User: My target is thymidine kinase from Actinomycetes: MTELSALSAVPSGARDAVLKFYFGPMDCGKSTLALQMNYNHGRQGRRGLVLTKHDRSGGPKVTSRIGLGLEAIEVEDSLDLVRLVTSHDRIDYLICDEACFYTVPQIEQLADLVDEHGVDVYAFGLASDFRSVMFPAAQRLFELADEVCRLQVEVLCWCGRPGQLNARVVGGVMARTGEQVVIGDTDASPVRYQVLCRRHHRSGRLGEGADRSVLTPGGPAGL
My starting design is an 87-residue minibinder: SDEFKEAARKFYVEIKKKFPKAAFQLTIFTIERGRHTYLLLILEYPDGADPEEVEEFIKSQFPDHADTIEYYIDGDGNHVFSLRKEN

Here is the predicted structure of the unmutated complex.
Amino acid sequence: MTELSALSAVPSGARDAVLKFYFGPMDCGKSTLALQMNYNHGRQGRRGLVLTKHDRSGGPKVTSRIGLGLEAIEVEDSLDLVRLVTSHDRIDYLICDEACFYTVPQIEQLADLVDEHGVDVYAFGLASDFRSVMFPAAQRLFELADEVCRLQVEVLCWCGRPGQLNARVVGGVMARTGEQVVIGDTDASPVRYQVLCRRHHRSGRLGEGADRSVLTPGGPAGL
Amino acid sequence: SDEFKEAARKFYVEIKKKFPKAAFQLTIFTIERGRHTYLLLILEYPDGADPEEVEEFIKSQFPDHADTIEYYIDGDGNHVFSLRKEN
């Protein structure tokens, strides 16, 4: 049995639903875990919604119809999460990916869904931005979550050493400044993120050849 | 532990040689208090590598863990291959 299967613990939405926050320094494993958890819960007959919030990059988005059976719902700032969930006959759980980008009121709505509607909520996100400043939604998740689970993630730099830092890349050049949250992609230059070791983050060297590809175009600000 | 991470680094070098036009990212993670360490190989969409060939290469490099290999396509269209090792 894998830890991913263990995340699908026995459904208990009747009495004590839970709010769990899974956080890590990188986003390159969190969405994968979220999708795997949703698959495991669905196989156990539980009904859920998968929510996510993109940083407005407009990068490629493919629905997970092959073998997974669920479509993610984009969380816009105006979305009322309680109304969304209660508009369905029965929702046992939510998978909330990129939750660090939700609004603080939306995080409070997640807690309301747990407490008042018996919905298990599994939130995934970064704790801090590229300047090591905590996202407001992440702060609220730390305050409200019943459990907080740290993901210990190691992504390799293009040079093969452990990646330590996110780099925000604008127009092929590493950015040293910018807003904590990027709203939409700019027409001037595409934004992407790349994991680097400390040496290459300091030097701004992004590598060459096949290693320059972007896995999460327009992802969270260079955390 | 360190041996698995070193094997993962060597694997990363070899898979890039095997598929030089493919865009890969290798991630190693553990859920807090977890009994397993996971290796995730992410093949960015669109790419110059056949996922079936990638999976067979992974099996060849990690024969003791071949039974743990899972494959799926994530929300961004990336091909994701995972395997795990007990700590």
Where does it sit on the target?

Expert: The binder's first strand runs along a target strand, with binder Leu26, Ile28 and Thr30 making backbone hydrogen bonds to target Leu156, Glu154 and Gln152. Binder Phe29 and Leu40 reach a target helix at Leu33 and Thr32, while Tyr12 and Lys16, on the binder's first helix, meet target Leu156 and Trp158. All structures and outcomes here are model predictions, untested by experiment.

User: What does K16R+L26M do to the binder?

Expert: This mutant is expected to help. In the first helix, Lys16 hydrogen-bonds to the backbone of target Trp158, whereas Arg16 lies against that tryptophan and bonds to the backbone of target Glu208. On the first strand, Met26 keeps leucine's backbone bond and packing with target Leu156. The binder also shifts, bringing its Val13 against target Cys159. Arginine's flat, hydrogen-bonding tip may suit this spot, but neither mutation is seen alone. Both are carried forward.

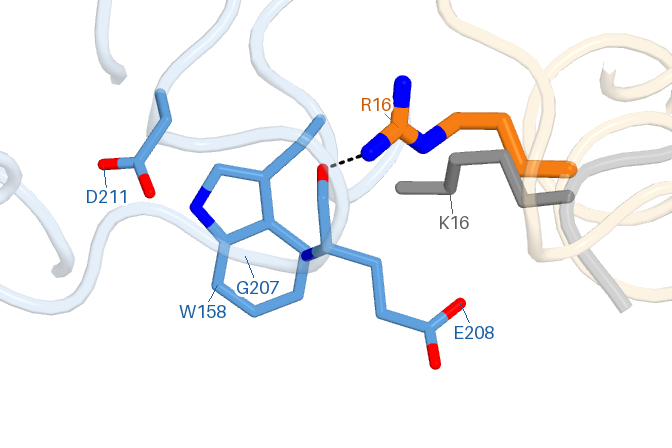
K16R near target Trp158, Gly207, Glu208 and Asp211, with the old side chain gray, the new one orange and target residues blue. Here and below, any dashes link polar atoms that lie close in one sampled model; the discussion ignores those that don't recur across predictions.

User: What about adding G75E?

Expert: Little change is expected. Gly75, in a binder loop, only grazes target Val62 and Ser64. Glutamate rests against target Ser64 and Arg65, and binder Thr27 settles onto target Val155. The extra contact brings no clear benefit, so Gly75 stays.

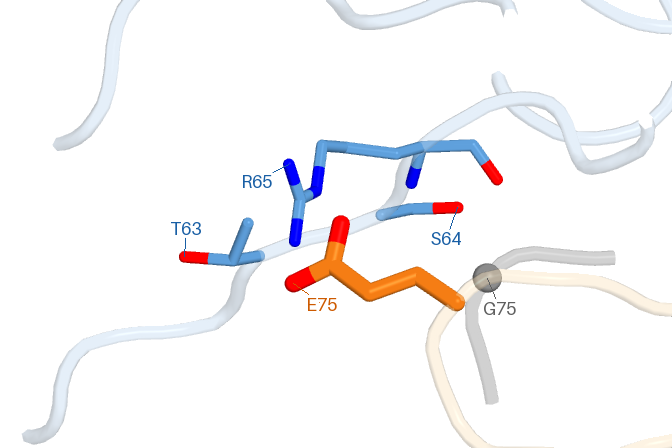
G75E beside target Thr63, Ser64 and Arg65.

User: How does I28H+E44D fare?

Expert: It is expected to hurt badly. In the best design so far, binder Ile28 pairs with and lies against target Glu154, while binder Glu44, in a loop, brushes target Ser213 through Leu215. The mutant cannot be placed reliably, so its contacts are unknown. A polar ring in the middle of the pairing strand may be the problem, though the loop mutation could contribute. Neither is kept.

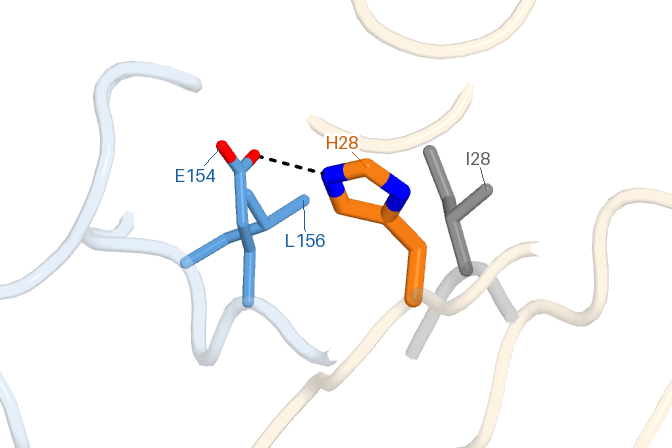
I28H with target Glu154 and Leu156.

User: And A22F+T27L?

Expert: That pair is expected to hurt. Ala22, in a binder loop, lightly touches target Arg212, but phenylalanine finds no lasting partner. On the first strand, Thr27 skims target Cys28 and Val153 through Val155, and leucine packs more fully against the two valines. The binder moves, perhaps to accommodate the added bulk, but the contacts do not clearly explain the loss. Both mutations are dropped.

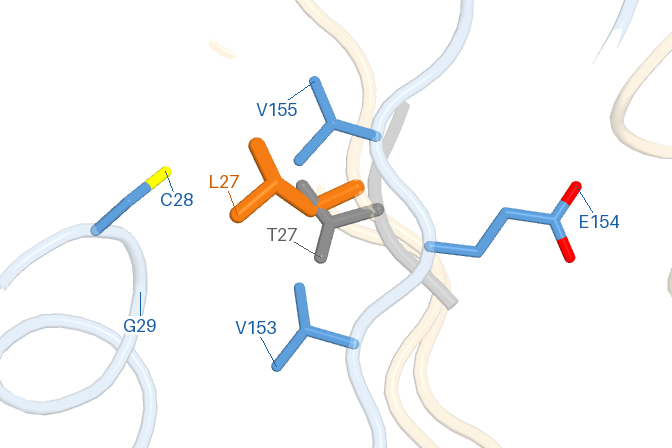
T27L among target Cys28, Gly29, Val153, Glu154 and Val155.

User: What happens with Y72F?

Expert: Y72F is expected to help. On the binder's third strand, Tyr72 rests on target Gln36. With the hydroxyl gone, the binder resettles and the ring lies along target Thr32, Leu35, Gln36 and Tyr39. These residues share one face of a helix, which probably suits a wholly nonpolar ring better than one whose hydroxyl needs water or a bonding partner. Phe72 joins the best design so far.

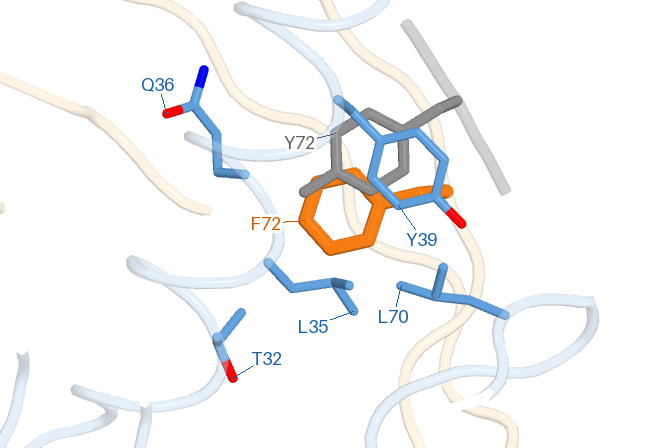
Y72F with target Thr32, Leu35, Gln36, Tyr39 and Leu70.

User: What about D74K, on the same strand?

Expert: This charge reversal is expected to hurt. Binder Asp74 sits at the fringe of target Thr32 and Leu35, and lysine holds no consistent contact. As the binder shifts, its Glu32 loses a salt bridge to target Lys20, and its Phe29 and Tyr38 leave target Cys28 and Leu33, respectively. New contacts, including a backbone bond from binder Glu32 to target Arg150, apparently do not compensate. Asp74 stays.

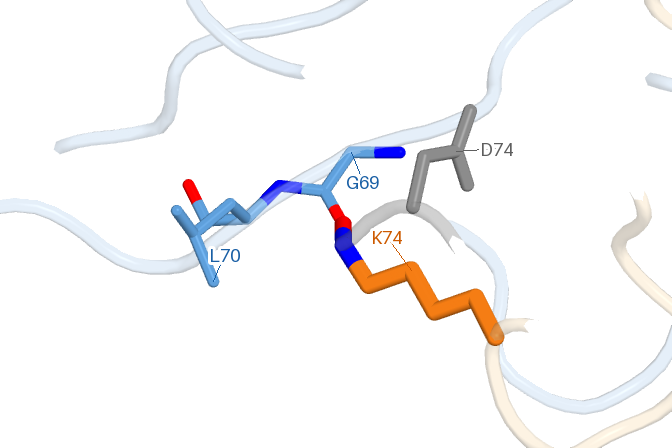
D74K near target Gly69 and Leu70, with the old binder laid onto the new pose.

User: How does R16N+G77Y compare?

Expert: It is expected to hurt. In the first helix, Asn16 still lies against target Trp158, as arginine does, and hydrogen-bonds to its backbone. Position 77, on the binder's fourth strand, has no stable target contact as glycine or tyrosine. The binder shifts, picking up target Thr2, Leu4 and Leu7 but losing the same contacts as with D74K. That rearrangement may be the cost, though it cannot be assigned to either mutation. Both are left out.

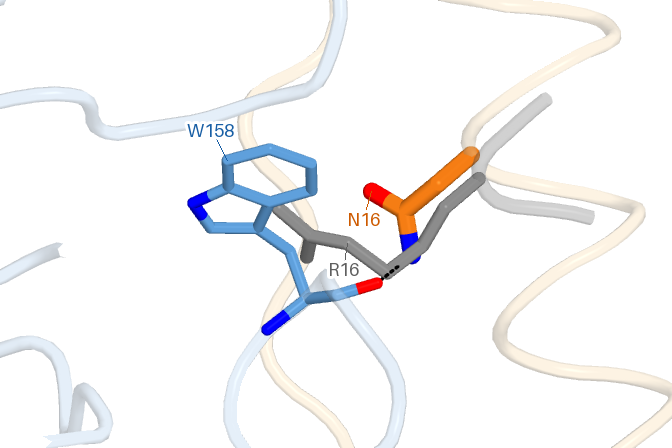
R16N beside target Trp158, with the old binder overlaid on the new pose.

User: What does E70A do?

Expert: Alanine here is expected to hurt. Glu70, on the binder's third strand, forms a salt bridge with target Arg43, while the short, uncharged alanine has no steady partner. The binder moves, again giving up contacts with target Lys20, Cys28 and Leu33 while gaining others at Glu147 and Arg150. An acidic side chain probably helps hold this strand in place, and Glu70 is retained.

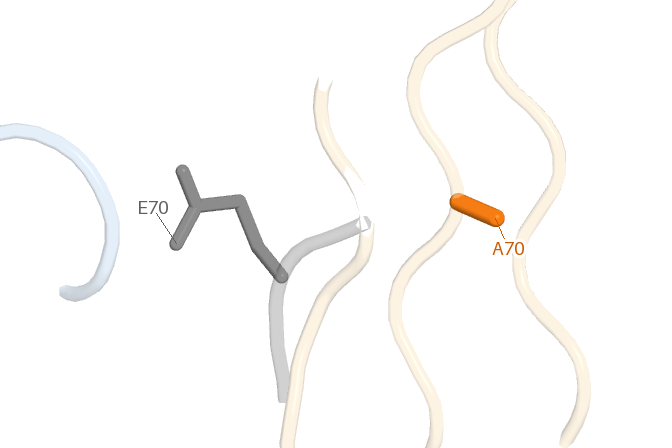
E70A with the old binder laid onto the new pose and no target residue close enough to draw.

User: And E44T+E70D?

Expert: This mutant is expected to make little difference. Binder Glu44 has no persistent contact in this comparison, while threonine in that loop touches target Thr216. Binder Asp70 preserves the salt bridge to target Arg43 and hydrogen-bonds to target Gln36. Set beside E70A, this suggests that the acidic group matters more than its exact reach. The best design so far is unchanged.

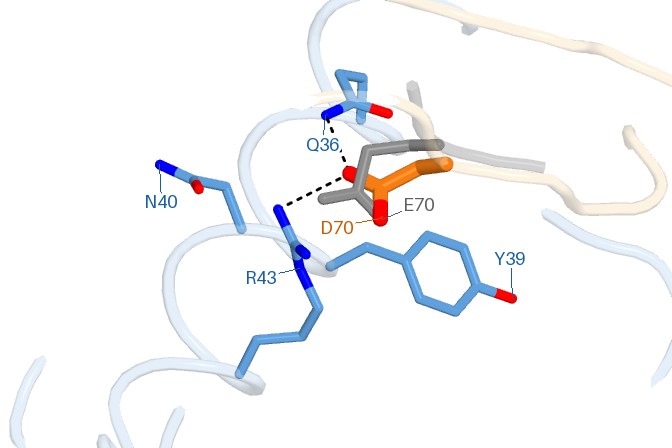
E70D with target Gln36, Tyr39, Asn40 and Arg43.

User: What is the outcome for I28F+I73M?

Expert: It is expected to hurt a great deal. On the first strand, Phe28 keeps isoleucine's backbone bond and packing with target Glu154 and also reaches target Leu156. On the third, neither Ile73 nor Met73 steadily engages the target. The binder shifts: its Lys5 gains a salt bridge to target Glu154, but its Phe72 and Val80 come off target Gln36 and Thr32. This mutant alone cannot show which mutation is responsible, and neither is kept.

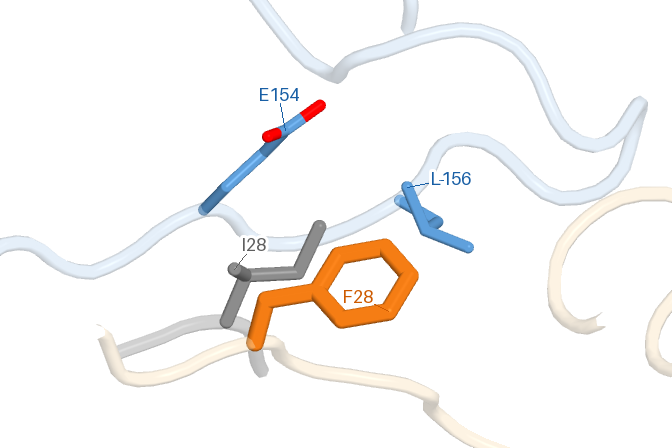
I28F next to target Glu154 and Leu156.

User: How about M26K+T30D?

Expert: Together these are expected to hurt severely. Binder Met26 and Thr30 make backbone bonds to target Leu156 and Gln152, and the methionine also nestles against that leucine. No trustworthy placement emerges for the mutant. Charged side chains may be costly along a strand that must shed water to pair with the target, but their separate effects are unknown. Met26 and Thr30 remain.

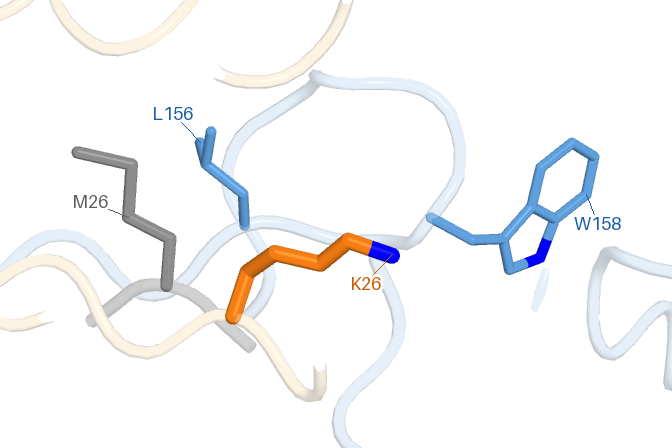
M26K with target Leu156 and Trp158.

User: What comes of F29D+R84T?

Expert: The pair is expected to hurt. Phe29, on the first strand, fits among target Cys28, Gly29, Leu33, Leu151 and Val153, of which aspartate keeps only Leu33 and Val153. On the fourth strand, Arg84 hydrogen-bonds to target Asn40, whereas threonine merely grazes target Gln36. Either the charge in a nonpolar patch or the lost bond could account for this, and the mutant is set aside.

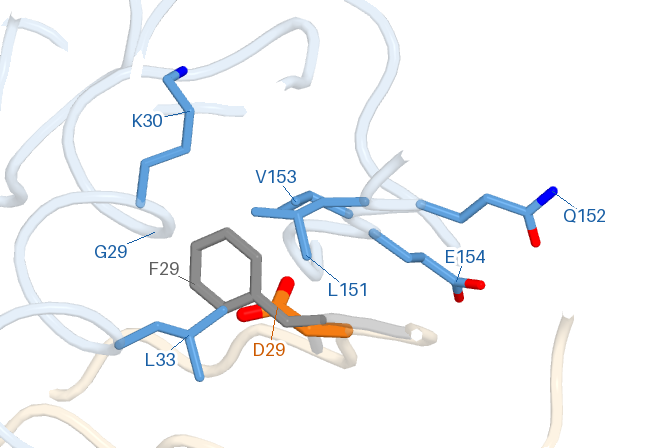
F29D among target Gly29, Lys30, Leu33 and Leu151 through Glu154.

User: What does I28F do by itself?

Expert: Even alone, it is expected to hurt badly, so the earlier loss does not require I73M. Binder Phe28 again keeps the contacts with target Glu154 and adds Leu156. Binder Lys5 gains its salt bridge to target Glu154, while binder Glu32 loses the one to target Lys20. These contacts hardly explain so large a drop. Possibly isoleucine, which is branched near the backbone and favors strands, fits where rings do not, as would also suit the histidine result. Ile28 stays.

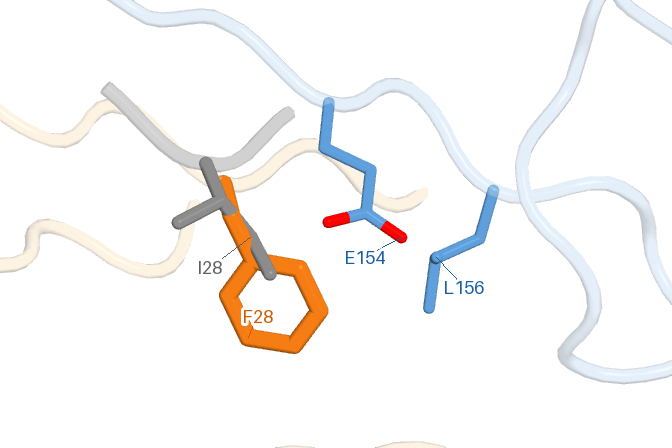
I28F as a single mutation, with target Glu154 and Leu156.

User: And F29I+L40F?

Expert: This combination is expected to help. On the first strand, Ile29 lacks phenylalanine's contact with target Cys28 but keeps Gly29, Leu33, Leu151 and Val153. On the second, Leu40 touches only target Thr32, while Phe40 extends to Leu33 and Gln36 too. Binder Ile31 gains target Cys149, and binder Glu32 trades its salt bridge with target Lys20 for a backbone bond and packing with Arg150. Binder Phe72 and Val80 leave target Thr32.

Moving the aromatic bulk to the second strand may cover the target helix better while letting the strand pairing extend, though the credit belongs to the pair. Both enter the best design so far.

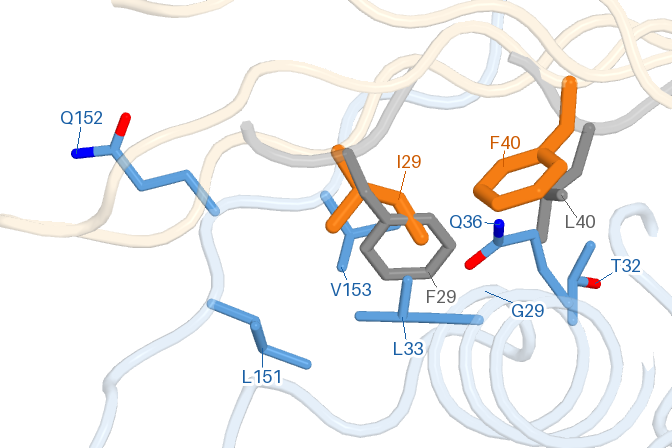
F29I+L40F with target Gly29, Thr32, Leu33, Gln36 and Leu151 through Val153.

User: What about K21M?

Expert: It is expected to be roughly neutral. Lys21, in a binder loop, just reaches target Arg212, and methionine makes similarly faint contact with target Gly209. Binder Arg16 loses its bond to target Glu208 and binder Glu44 comes away from target Val214, with no evident overall cost. Lys21 is kept.

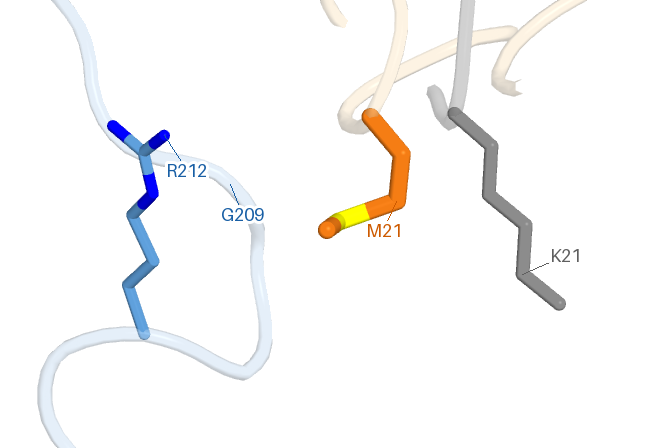
K21M near target Gly209 and Arg212.

User: Which design is best overall?

Expert: The one carrying K16R+L26M+F29I+L40F+Y72F, which is predicted to be far better than the start and has a confidently modelled interface. Its sequence is: SDEFKEAARKFYVEIRKKFPKAAFQMTIITIERGRHTYLFLILEYPDGADPEEVEEFIKSQFPDHADTIEYFIDGDGNHVFSLRKEN

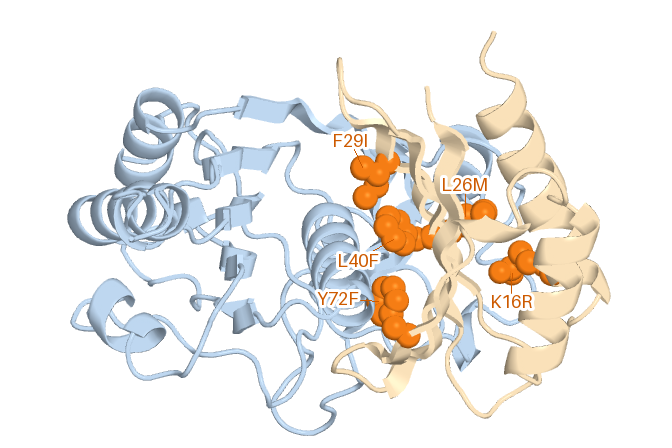
The final complex, with the target pale blue, the binder pale orange and side chains that differ from the start as orange spheres.

User: What does this target want from a binder?

Expert: The predictions favor an extended strand pairing, with the backbones of binder Met26, Ile28, Thr30 and Glu32 bonded to target Leu156, Glu154, Gln152 and Arg150. Between those binder residues, nonpolar Ile29 and Ile31 cover the patch around target Leu33, Leu151 and Val153.

Against the target helix from Thr32 to Tyr39, they favor aromatic rings: binder Tyr38, Phe40 and Phe72, the last without a hydroxyl. Binder position 70 appears to prefer an acid, which meets target Arg43 in earlier designs and hydrogen-bonds to target Gln36 in the final one. From the binder's helix, Arg9 forms a salt bridge with target Glu154, while Tyr12 and Arg16 lie against target Trp158.

The predictions disfavor phenylalanine at binder position 28 strongly, and also alanine at 70 and lysine at 74. Histidine at 28 and charges at 26, 29 and 30 look risky, though each appears only alongside another mutation. The loop mutations at 21 and 75 offer no expected gain, and touching more of the target does not by itself make a better design.